User: An arginine sits between a proline and a histidine in a loop of sulredoxin. What does an antibody Fv need to recognize the surface around it?

Target: MVKTVVCLTSEVLPGSMRSVEVIGRSVLVVNVEGTFYAIDGICSHGLADLSRGKLEGHILQCPRHEARFDVRNGKVLSGPVAIEGRAWDLRTYPVFVEKGCLTVDV

Starting Fv: VH: QVQLVQSGAEVKKPGASVKVSCKAFGYTFTSYNLHWVRQAPGQGLEWVGWINGIYGRTNYAQKFQGRVTMTRDTSISTAYMELSRLRSDDTAVYYCARELLQYQGLDIWGQGTMVTVSS VL: DIQMTQSPSSVSASVGDRVTIACRASESVNLALNWYQQRPGKAPQLLIYAANKLHSGVPSRFSGSGSGTDFTLTINSLQPEDFATYYCQQDFREPLTFGGGTKLEIK

Computed backbone of the complex, before any changes:
């Protein structure tokens, strides 16, 4: 596990998200009403970039096949829309806020 | 046998529109996304966009936004791509291609439709 | 947009040779990288998806490797039917983008 300062809290506004790379991993930092979460940045169904998805509250929808995830815990809420494929729970990462900086433990 | 069969070649004048069809055989059409990819003569491949089989949701490359419309008719397992305000640099072979159910590779391709735009 | 750069643009090789084709992404695409073969006058065919997974029916002499920005397609023991153009393609982020192609000519 490696703690890395990834950005300022001011760079991820409430209701927004930011893709960061931490030791070769794509990580998505999400601000849900002032609480920060970190999850895998790639969709588990098809490897698409989740930073380009639609975030509504704590629900992130993949931009490609519309699999849906709870960003607070990484749980898949629904699989791809109208196809037989599957999505898996996303890995989550501890997030810390220290003096206006976001640190992620990967 | 799984296959995609496209409509025949088209010759168009600049400013016109073209509508290419892609009929699916041997699989459940509504279970897949279907992509359109074009190839200008002697050149590489360029992604145009995709359409979802059951709900008809689309995503287009920004380059084509405002000129391309993708639709489908689920009752006949057929997708369509319409490109408007044609210009000579739209001359290409247009392919439809099926996306894998898992991952996003394009596993089944239509035979291609040559669209020629000439003055 | 993520640009995909292939090298070499063309290669001549003999039956039985080992050929490698490189593909570089302008930014990380993780494992979201596909390889296609296109024979003259034909539609592309999927060879490799997710960087290193062999598509059904593709001969085992084809393999893919790499992650992030640098990827390789390898053809071991080149066969006459492998004369074609090869394309890499990322599907990490829209717009989906292809490499410029590598034309493989068999001597």
């Amino acid at each position: 596990m490696v703690k890395t300062v990834v950005c300022l809290t001011s760079e991820v506004l409430p209701g927004s998200m930011r893709s960061v790379e931490v030791i070769g991993r794509s990580v998505l930092v999400v601000n849900v009403e002032g609480t920060f979460y970190a999850i895998d940045g790639i969709c588990s169904h098809g490897l698409a970039d989740l930073s380009r998805g639609k975030l509504e509250g704590h629900i992130l929808q993949c931009p490609r096949h519309e699999a849906r995830f709870d960003v607070r815990n990484g749980k898949v809420l629904s699989g791809p829309v109208a196809i037989e494929g599957r999505a898996w729970d996303l890995r989550t990462y501890p997030v810390f806020v220290e003096k206006g900086c976001l640190t992620v433990d990967v | 046998q799984v296959q995609l069969v496209q409509s025949g070649a088209e010759v168009k004048k600049p400013g016109a529109s073209v509508k290419v069809s892609c009929k699916a055989f041997g699989y459940t059409f509504t279970s897949y996304n279907l992509h359109w990819v074009r190839q200008a003569p002697g050149q590489g491949l360029e992604w145009v966009g995709w359409i979802n089989g059951i709900y008809g949701r689309t995503n287009y490359a920004q380059k084509f936004q405002g000129r391309v419309t993708m639709t489908r008719d689920t009752s006949i397992s057929t997708a369509y791509m319409e490109l408007s305000r044609l210009r000579s640099d739209d001359t290409a072979v247009y392919y439809c291609a099926r996306e894998l159910l898992q991952y996003q590779g394009l596993d089944i391709w239509g035979q291609g439709t040559m669209v020629t735009v000439s003055s | 947009d993520i640009q995909m750069t292939q090298s070499p643009s063309s290669v001549s090789a003999s039956v039985g040779d080992r050929v490698t084709i490189a593909c570089r992404a302008s930014e990380s695409v993780n494992l979201a990288l596909n390889w296609y073969q296109q024979r003259p006058g034909k539609a592309p065919q999927l060879l490799i998806y997710a960087a290193n997974k062999l598509h059904s029916g593709v001969p085992s002499r084809f393999s893919g490797s790499g992650s992030g920005t640098d990827f390789t397609l390898t053809i071991n023991s080149l066969q006459p039917e492998d004369f074609a153009t090869y394309y890499c393609q990322q599907d990490f982020r829209e717009p989906l983008t292809f490499g410029g192609g590598t034309k493989l000519e068999i001597k």

Advisor: All structures and binding effects here are predictions from modelled interfaces, with nothing measured. That arginine is target Arg64. Binder residues are marked VH or VL, and numbering runs sequentially along each chain.

User: Say we put VH p.Leu101Gly into the binder. Gain, loss, or no real change?

Advisor: A predicted loss. In CDR-H3, VH Leu101 rests against target Glu84 and hydrogen-bonds through its backbone to target His45. Glycine removes the side chain, but the variant has no reliable placement, so the cause is unclear.

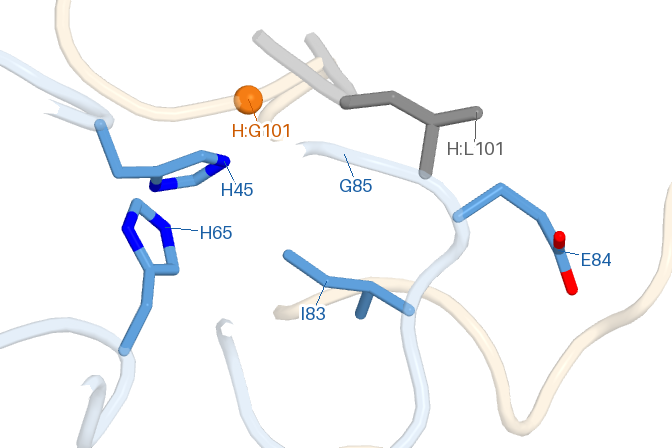
VH p.Leu101Gly laid onto the earlier pose, with the old side chain gray, the new residue orange and target residues, including His45 and Glu84, blue. Only one of the repeated predictions is pictured each time, with dashes for its possible hydrogen bonds; only those that persist from model to model count as bonds in the text.

User: VH p.Gln102Arg would impair recognition. True?

Advisor: True, as modelled. VH Gln102 hydrogen-bonds to the backbone of target His45 and Arg86. Arginine yields no dependable pose, perhaps because a neutral amide suits these backbone groups better than a long, charged side chain.

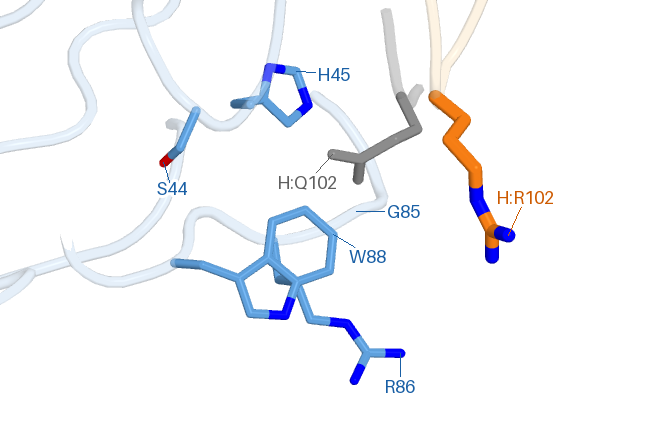
VH p.Gln102Arg near target His45, Arg86 and Trp88.

User: Does VH p.Gln104Tyr with VL p.Arg93Asp disrupt association?

Advisor: Yes, disruption is predicted. VH Gln104 hydrogen-bonds to target Arg64 and the Gly46 backbone, while VL Arg93 in CDR-L3 forms a salt bridge with target Asp49. The double mutant cannot be placed confidently, and this round cannot apportion the blame.

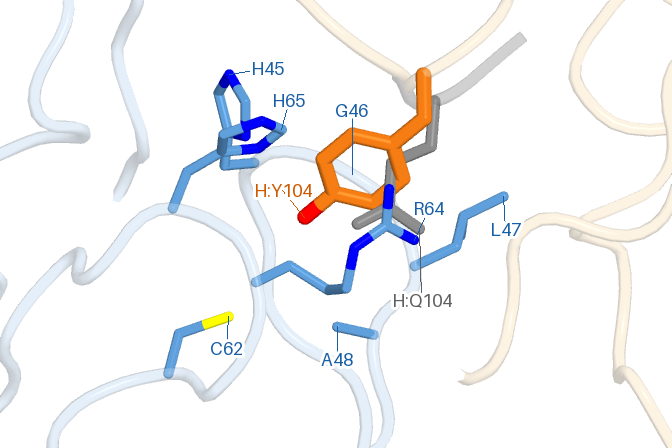
VH p.Gln104Tyr near target Gly46, Arg64 and His65.

User: Does VL p.Arg93Tyr make the binder less effective?

Advisor: Yes, less effective in the prediction. VL Arg93 lies against target Arg52 despite their like charges. Tyrosine would remove that repulsion but also the salt bridge to target Asp49, which may matter more. Its own contacts are uncertain.

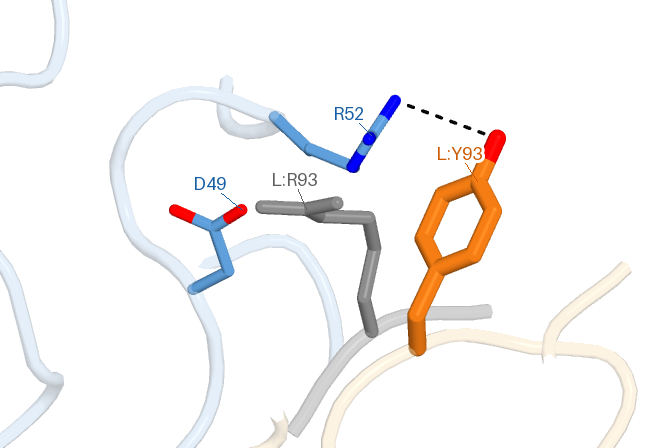
VL p.Arg93Tyr beside target Asp49 and Arg52.

User: Is the effect of VH p.Gln102Asp on affinity positive, negative, or null?

Advisor: Negative, as computed, with no trustworthy pose. Aspartate is shorter than glutamine and its side chain cannot donate a hydrogen bond. With both charges faring worse, the target backbone here seems to prefer glutamine's reach and neutrality.

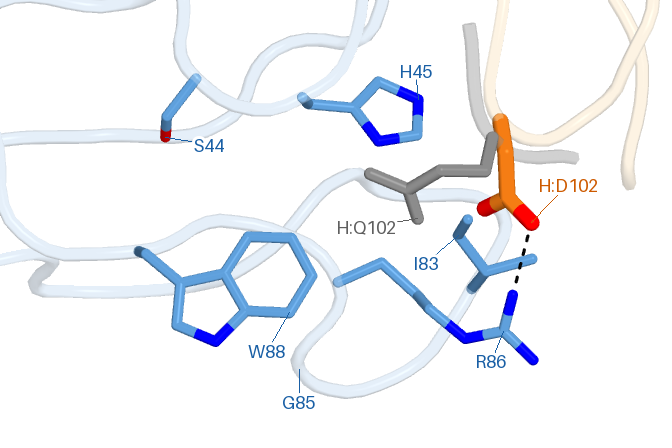
VH p.Gln102Asp near target His45, Gly85 and Arg86.

User: What is expected of VH p.Arg57Lys plus VL p.Leu96Tyr, relative to the running best?

Advisor: Likely impaired binding. VH Arg57 in CDR-H2 packs and forms a salt bridge with target Glu66, while VL Leu96 only grazes target Arg64. Lysine keeps the charge with less reach, and tyrosine adds bulk. No clear pose emerges, and either could be responsible.

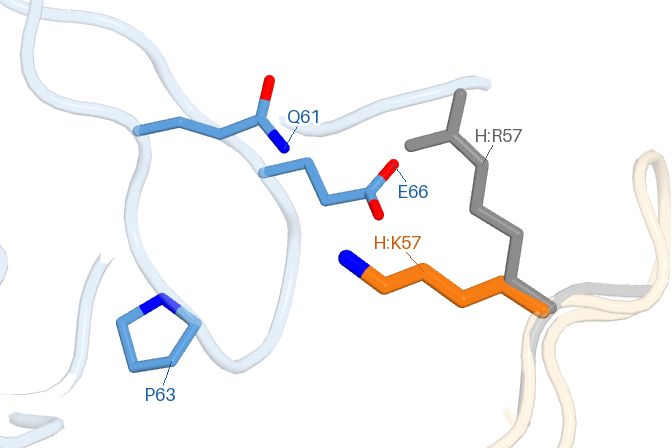
VH p.Arg57Lys laid onto the earlier pose near target Pro63 and Glu66.

User: Suppose we introduce VH p.Gln104Tyr alone. Gain, loss, or neither?

Advisor: A computed loss. Besides making its hydrogen bonds, VH Gln104 nestles against target Gly46, Arg64 and His65. Tyrosine leaves the docking unresolved, and its ring may be too bulky for that polar niche.

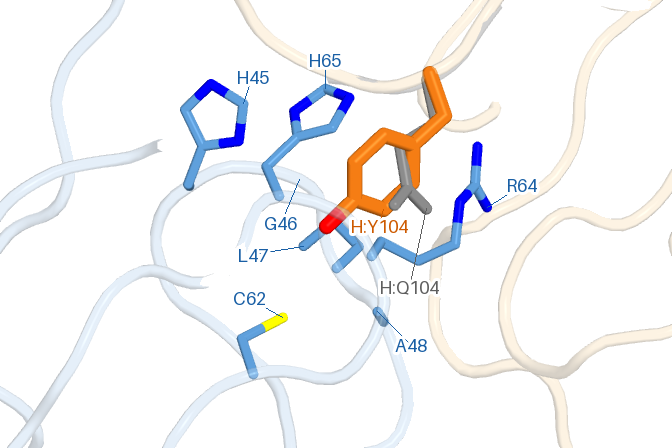
VH p.Gln104Tyr among target Gly46, Arg64 and His65.

User: True or false: VL p.Phe92Ser would impair recognition.

Advisor: True, by prediction. VL Phe92 covers target Ile42, Ala48 and Asp49, with a backbone-to-backbone hydrogen bond to the last. Serine gives no convincing pose, plausibly for lack of nonpolar surface. The starting design remains the running best.

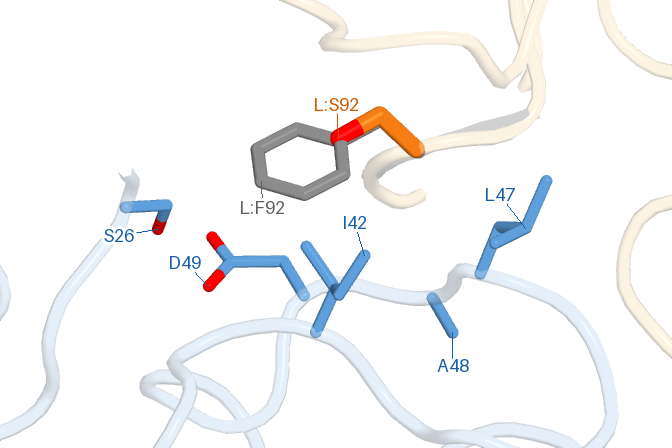
VL p.Phe92Ser laid onto the earlier pose near target Ile42, Ala48 and Asp49.

User: Does VL p.Asn30Phe disrupt association?

Advisor: No, predicted association improves. In CDR-L1, VL Asn30 contacts only target Ile42. Phenylalanine keeps that contact and reaches target strand residues Glu21, Arg25 and Ser26. Its ring probably buries more surface, since even charged residues offer nonpolar stems. This mutation is carried forward.

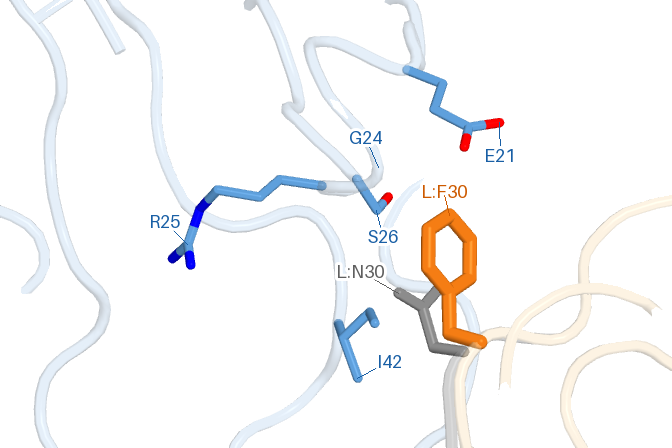
VL p.Asn30Phe with target Glu21, Arg25, Ser26 and Ile42.

User: Is the binder less effective with VH p.Ser31Met?

Advisor: No, about equally effective as modelled. VH Ser31 in CDR-H1 skims target Ala82 and Glu84. Methionine settles against that glutamate, but VH Gln102 loses its bond to the target Arg86 backbone, possibly offsetting the gain. Serine stays.

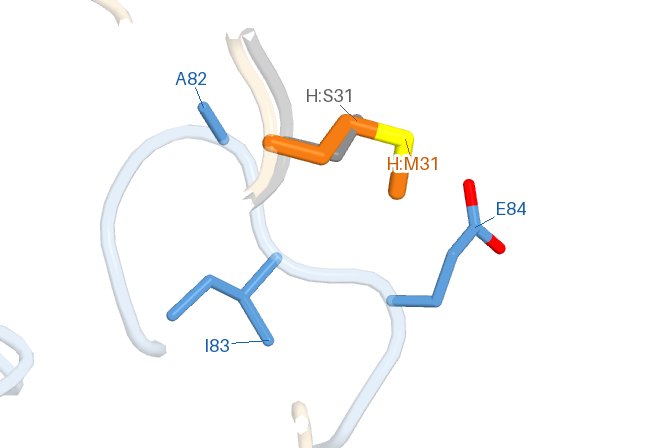
VH p.Ser31Met near target Ala82, Ile83 and Glu84.

User: Is VL p.Phe92Trp positive, negative, or null for affinity?

Advisor: Negative in the prediction. In the running best, VL Phe92 contacts target Ala48 and Asp49. Tryptophan keeps these and the backbone bond, and adds target Ser26, Ile42 and Leu47. The extra contacts do not explain the decline.

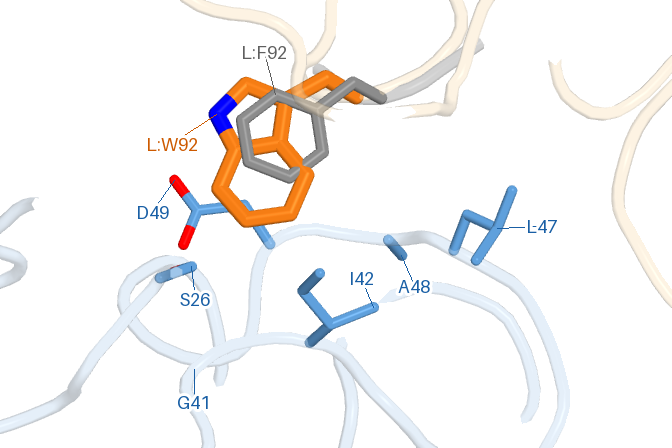
VL p.Phe92Trp with target Ser26, Ile42, Leu47 and Asp49.

User: Report the expected outcome of VH p.Ser31Glu against the running best.

Advisor: Likely comparable, so it is not kept. Glutamate only brushes target Ala82 and Ile83. VH Leu101 loses its contact with target Glu84, and VH Gln102 its bond to target Arg86, at little apparent cost.

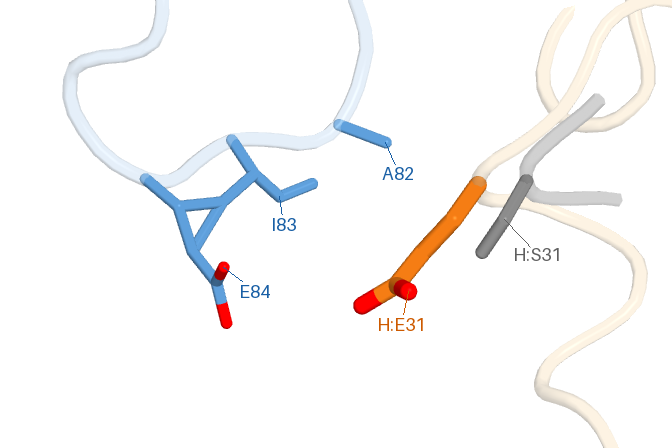
VH p.Ser31Glu beside target Ala82, Ile83 and Glu84.

User: Say we put VH p.Leu101Gly into the current running best. Gain, loss, or no real change?

Advisor: A predicted gain, and it is carried forward. Glycine gives up the packing against target Glu84 but keeps the backbone bond to target His45. The contacts do not explain the improvement. Only VL Phe30 distinguishes this variant from the first round's, so a firmer hold there may let CDR-H3 benefit from flexibility.

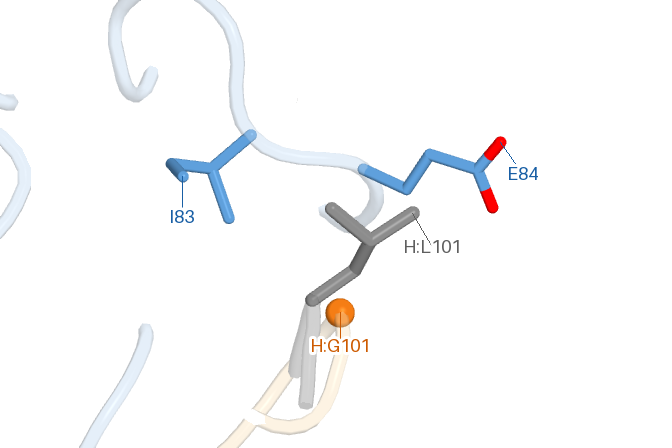
VH p.Leu101Gly near target Ile83 and Glu84.

User: VH p.Asn33Lys would impair recognition. Is that true?

Advisor: True, and the predicted loss is large. In the running best, VH Asn33 of CDR-H1 hydrogen-bonds to the backbone of target Arg64. Lysine leaves no credible pose, possibly because it brings a positive charge close to that arginine.

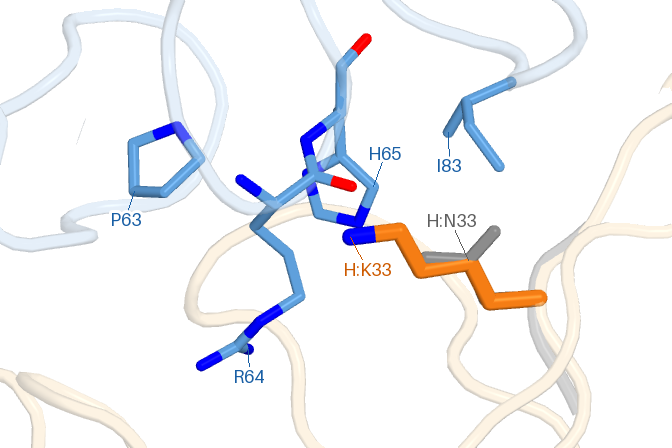
VH p.Asn33Lys laid onto the earlier pose near target Arg64 and His65.

User: Do VH p.Asn33Met and VH p.Ile54Val together disrupt association?

Advisor: No, modelled association is promoted, and both are kept. VH Met33 trades the hydrogen bond for packing against target Arg64 and His65, while VH Val54 in CDR-H2 touches target Ala82 as isoleucine does. VH Ser31 gains a backbone bond with target Glu84 and VL Phe30 reaches target Gly24, though VH Glu99 loses its salt bridge to target Arg64. A flexible, uncharged chain may suit this spot, but neither mutation can be credited alone.

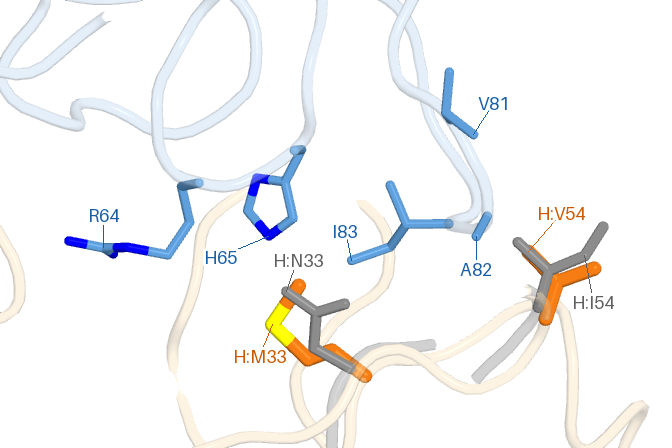
VH p.Asn33Met and VH p.Ile54Val with target Arg64, His65 and Ala82.

User: On this background, does VL p.Phe92Trp make the binder less effective?

Advisor: Yes, predicted binding is again weaker. Tryptophan adds target Ile42 and Leu47 but loses a backbone bond to target Arg64, and VL Phe30 loses target Gly24. Both tryptophan rounds suggest the larger ring fits less well despite touching more.

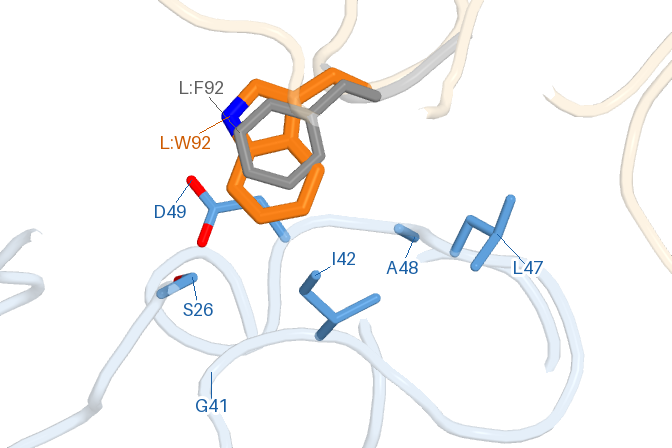
VL p.Phe92Trp near target Ile42, Leu47, Ala48 and Asp49.

User: Is the effect of VL p.Phe30Arg positive, negative, or null?

Advisor: Strongly negative for computed affinity. VL Phe30 spans target Glu21, Gly24, Arg25, Ser26 and Ile42, whereas the arginine variant cannot be positioned reliably. Losing the ring probably costs that packing, and target Arg25 may repel the new charge.

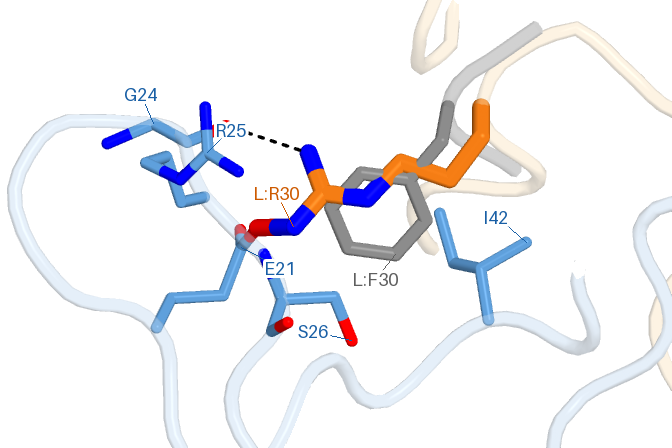
VL p.Phe30Arg near target Glu21, Arg25 and Ile42.

User: Which design is best overall, and what does this target want?

Advisor: The best carries VL p.Asn30Phe with VH p.Asn33Met, p.Ile54Val and p.Leu101Gly. It is predicted to bind far better than the start, with moderate confidence in its interface.

Final Fv: VH: QVQLVQSGAEVKKPGASVKVSCKAFGYTFTSYMLHWVRQAPGQGLEWVGWINGVYGRTNYAQKFQGRVTMTRDTSISTAYMELSRLRSDDTAVYYCARELGQYQGLDIWGQGTMVTVSS VL: DIQMTQSPSSVSASVGDRVTIACRASESVFLALNWYQQRPGKAPQLLIYAANKLHSGVPSRFSGSGSGTDFTLTINSLQPEDFATYYCQQDFREPLTFGGGTKLEIK

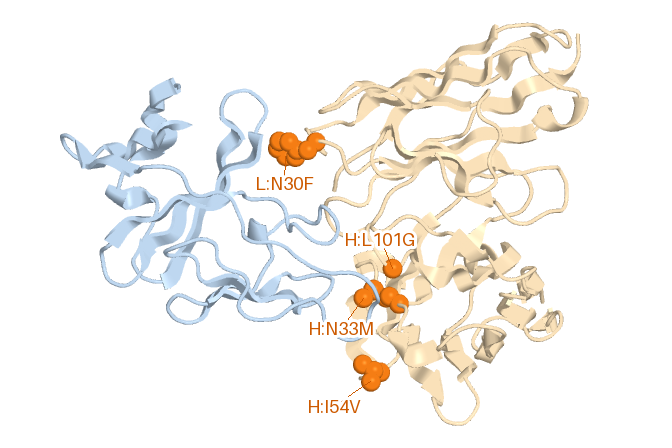
The final complex, target pale blue and binder pale orange, with side chains that differ from the start as orange spheres.

The predictions favor phenylalanine at VL 30, against the target's strands and Ile42, and at VL 92, over target Ala48 and Asp49. They favor glutamines at VH 102 and 104 to hydrogen-bond with the target's loop backbone, and keeping VL Arg93 opposite target Asp49. VH Arg57 pairs with target Glu66, though its contribution is not isolated.

Around target Arg64, they favor uncharged packing from VH Trp50 and Met33, the latter supported only together with VH Val54, while VL Glu94 supplies a salt bridge. Glycine at VH 101 helps only once VL Phe30 is present, and VH 31 tolerates methionine or glutamate.

They argue against lysine at VH 33, arginine at VL 30, either charge at VH 102, tyrosine at VH 104 or VL 93, and serine or tryptophan at VL 92.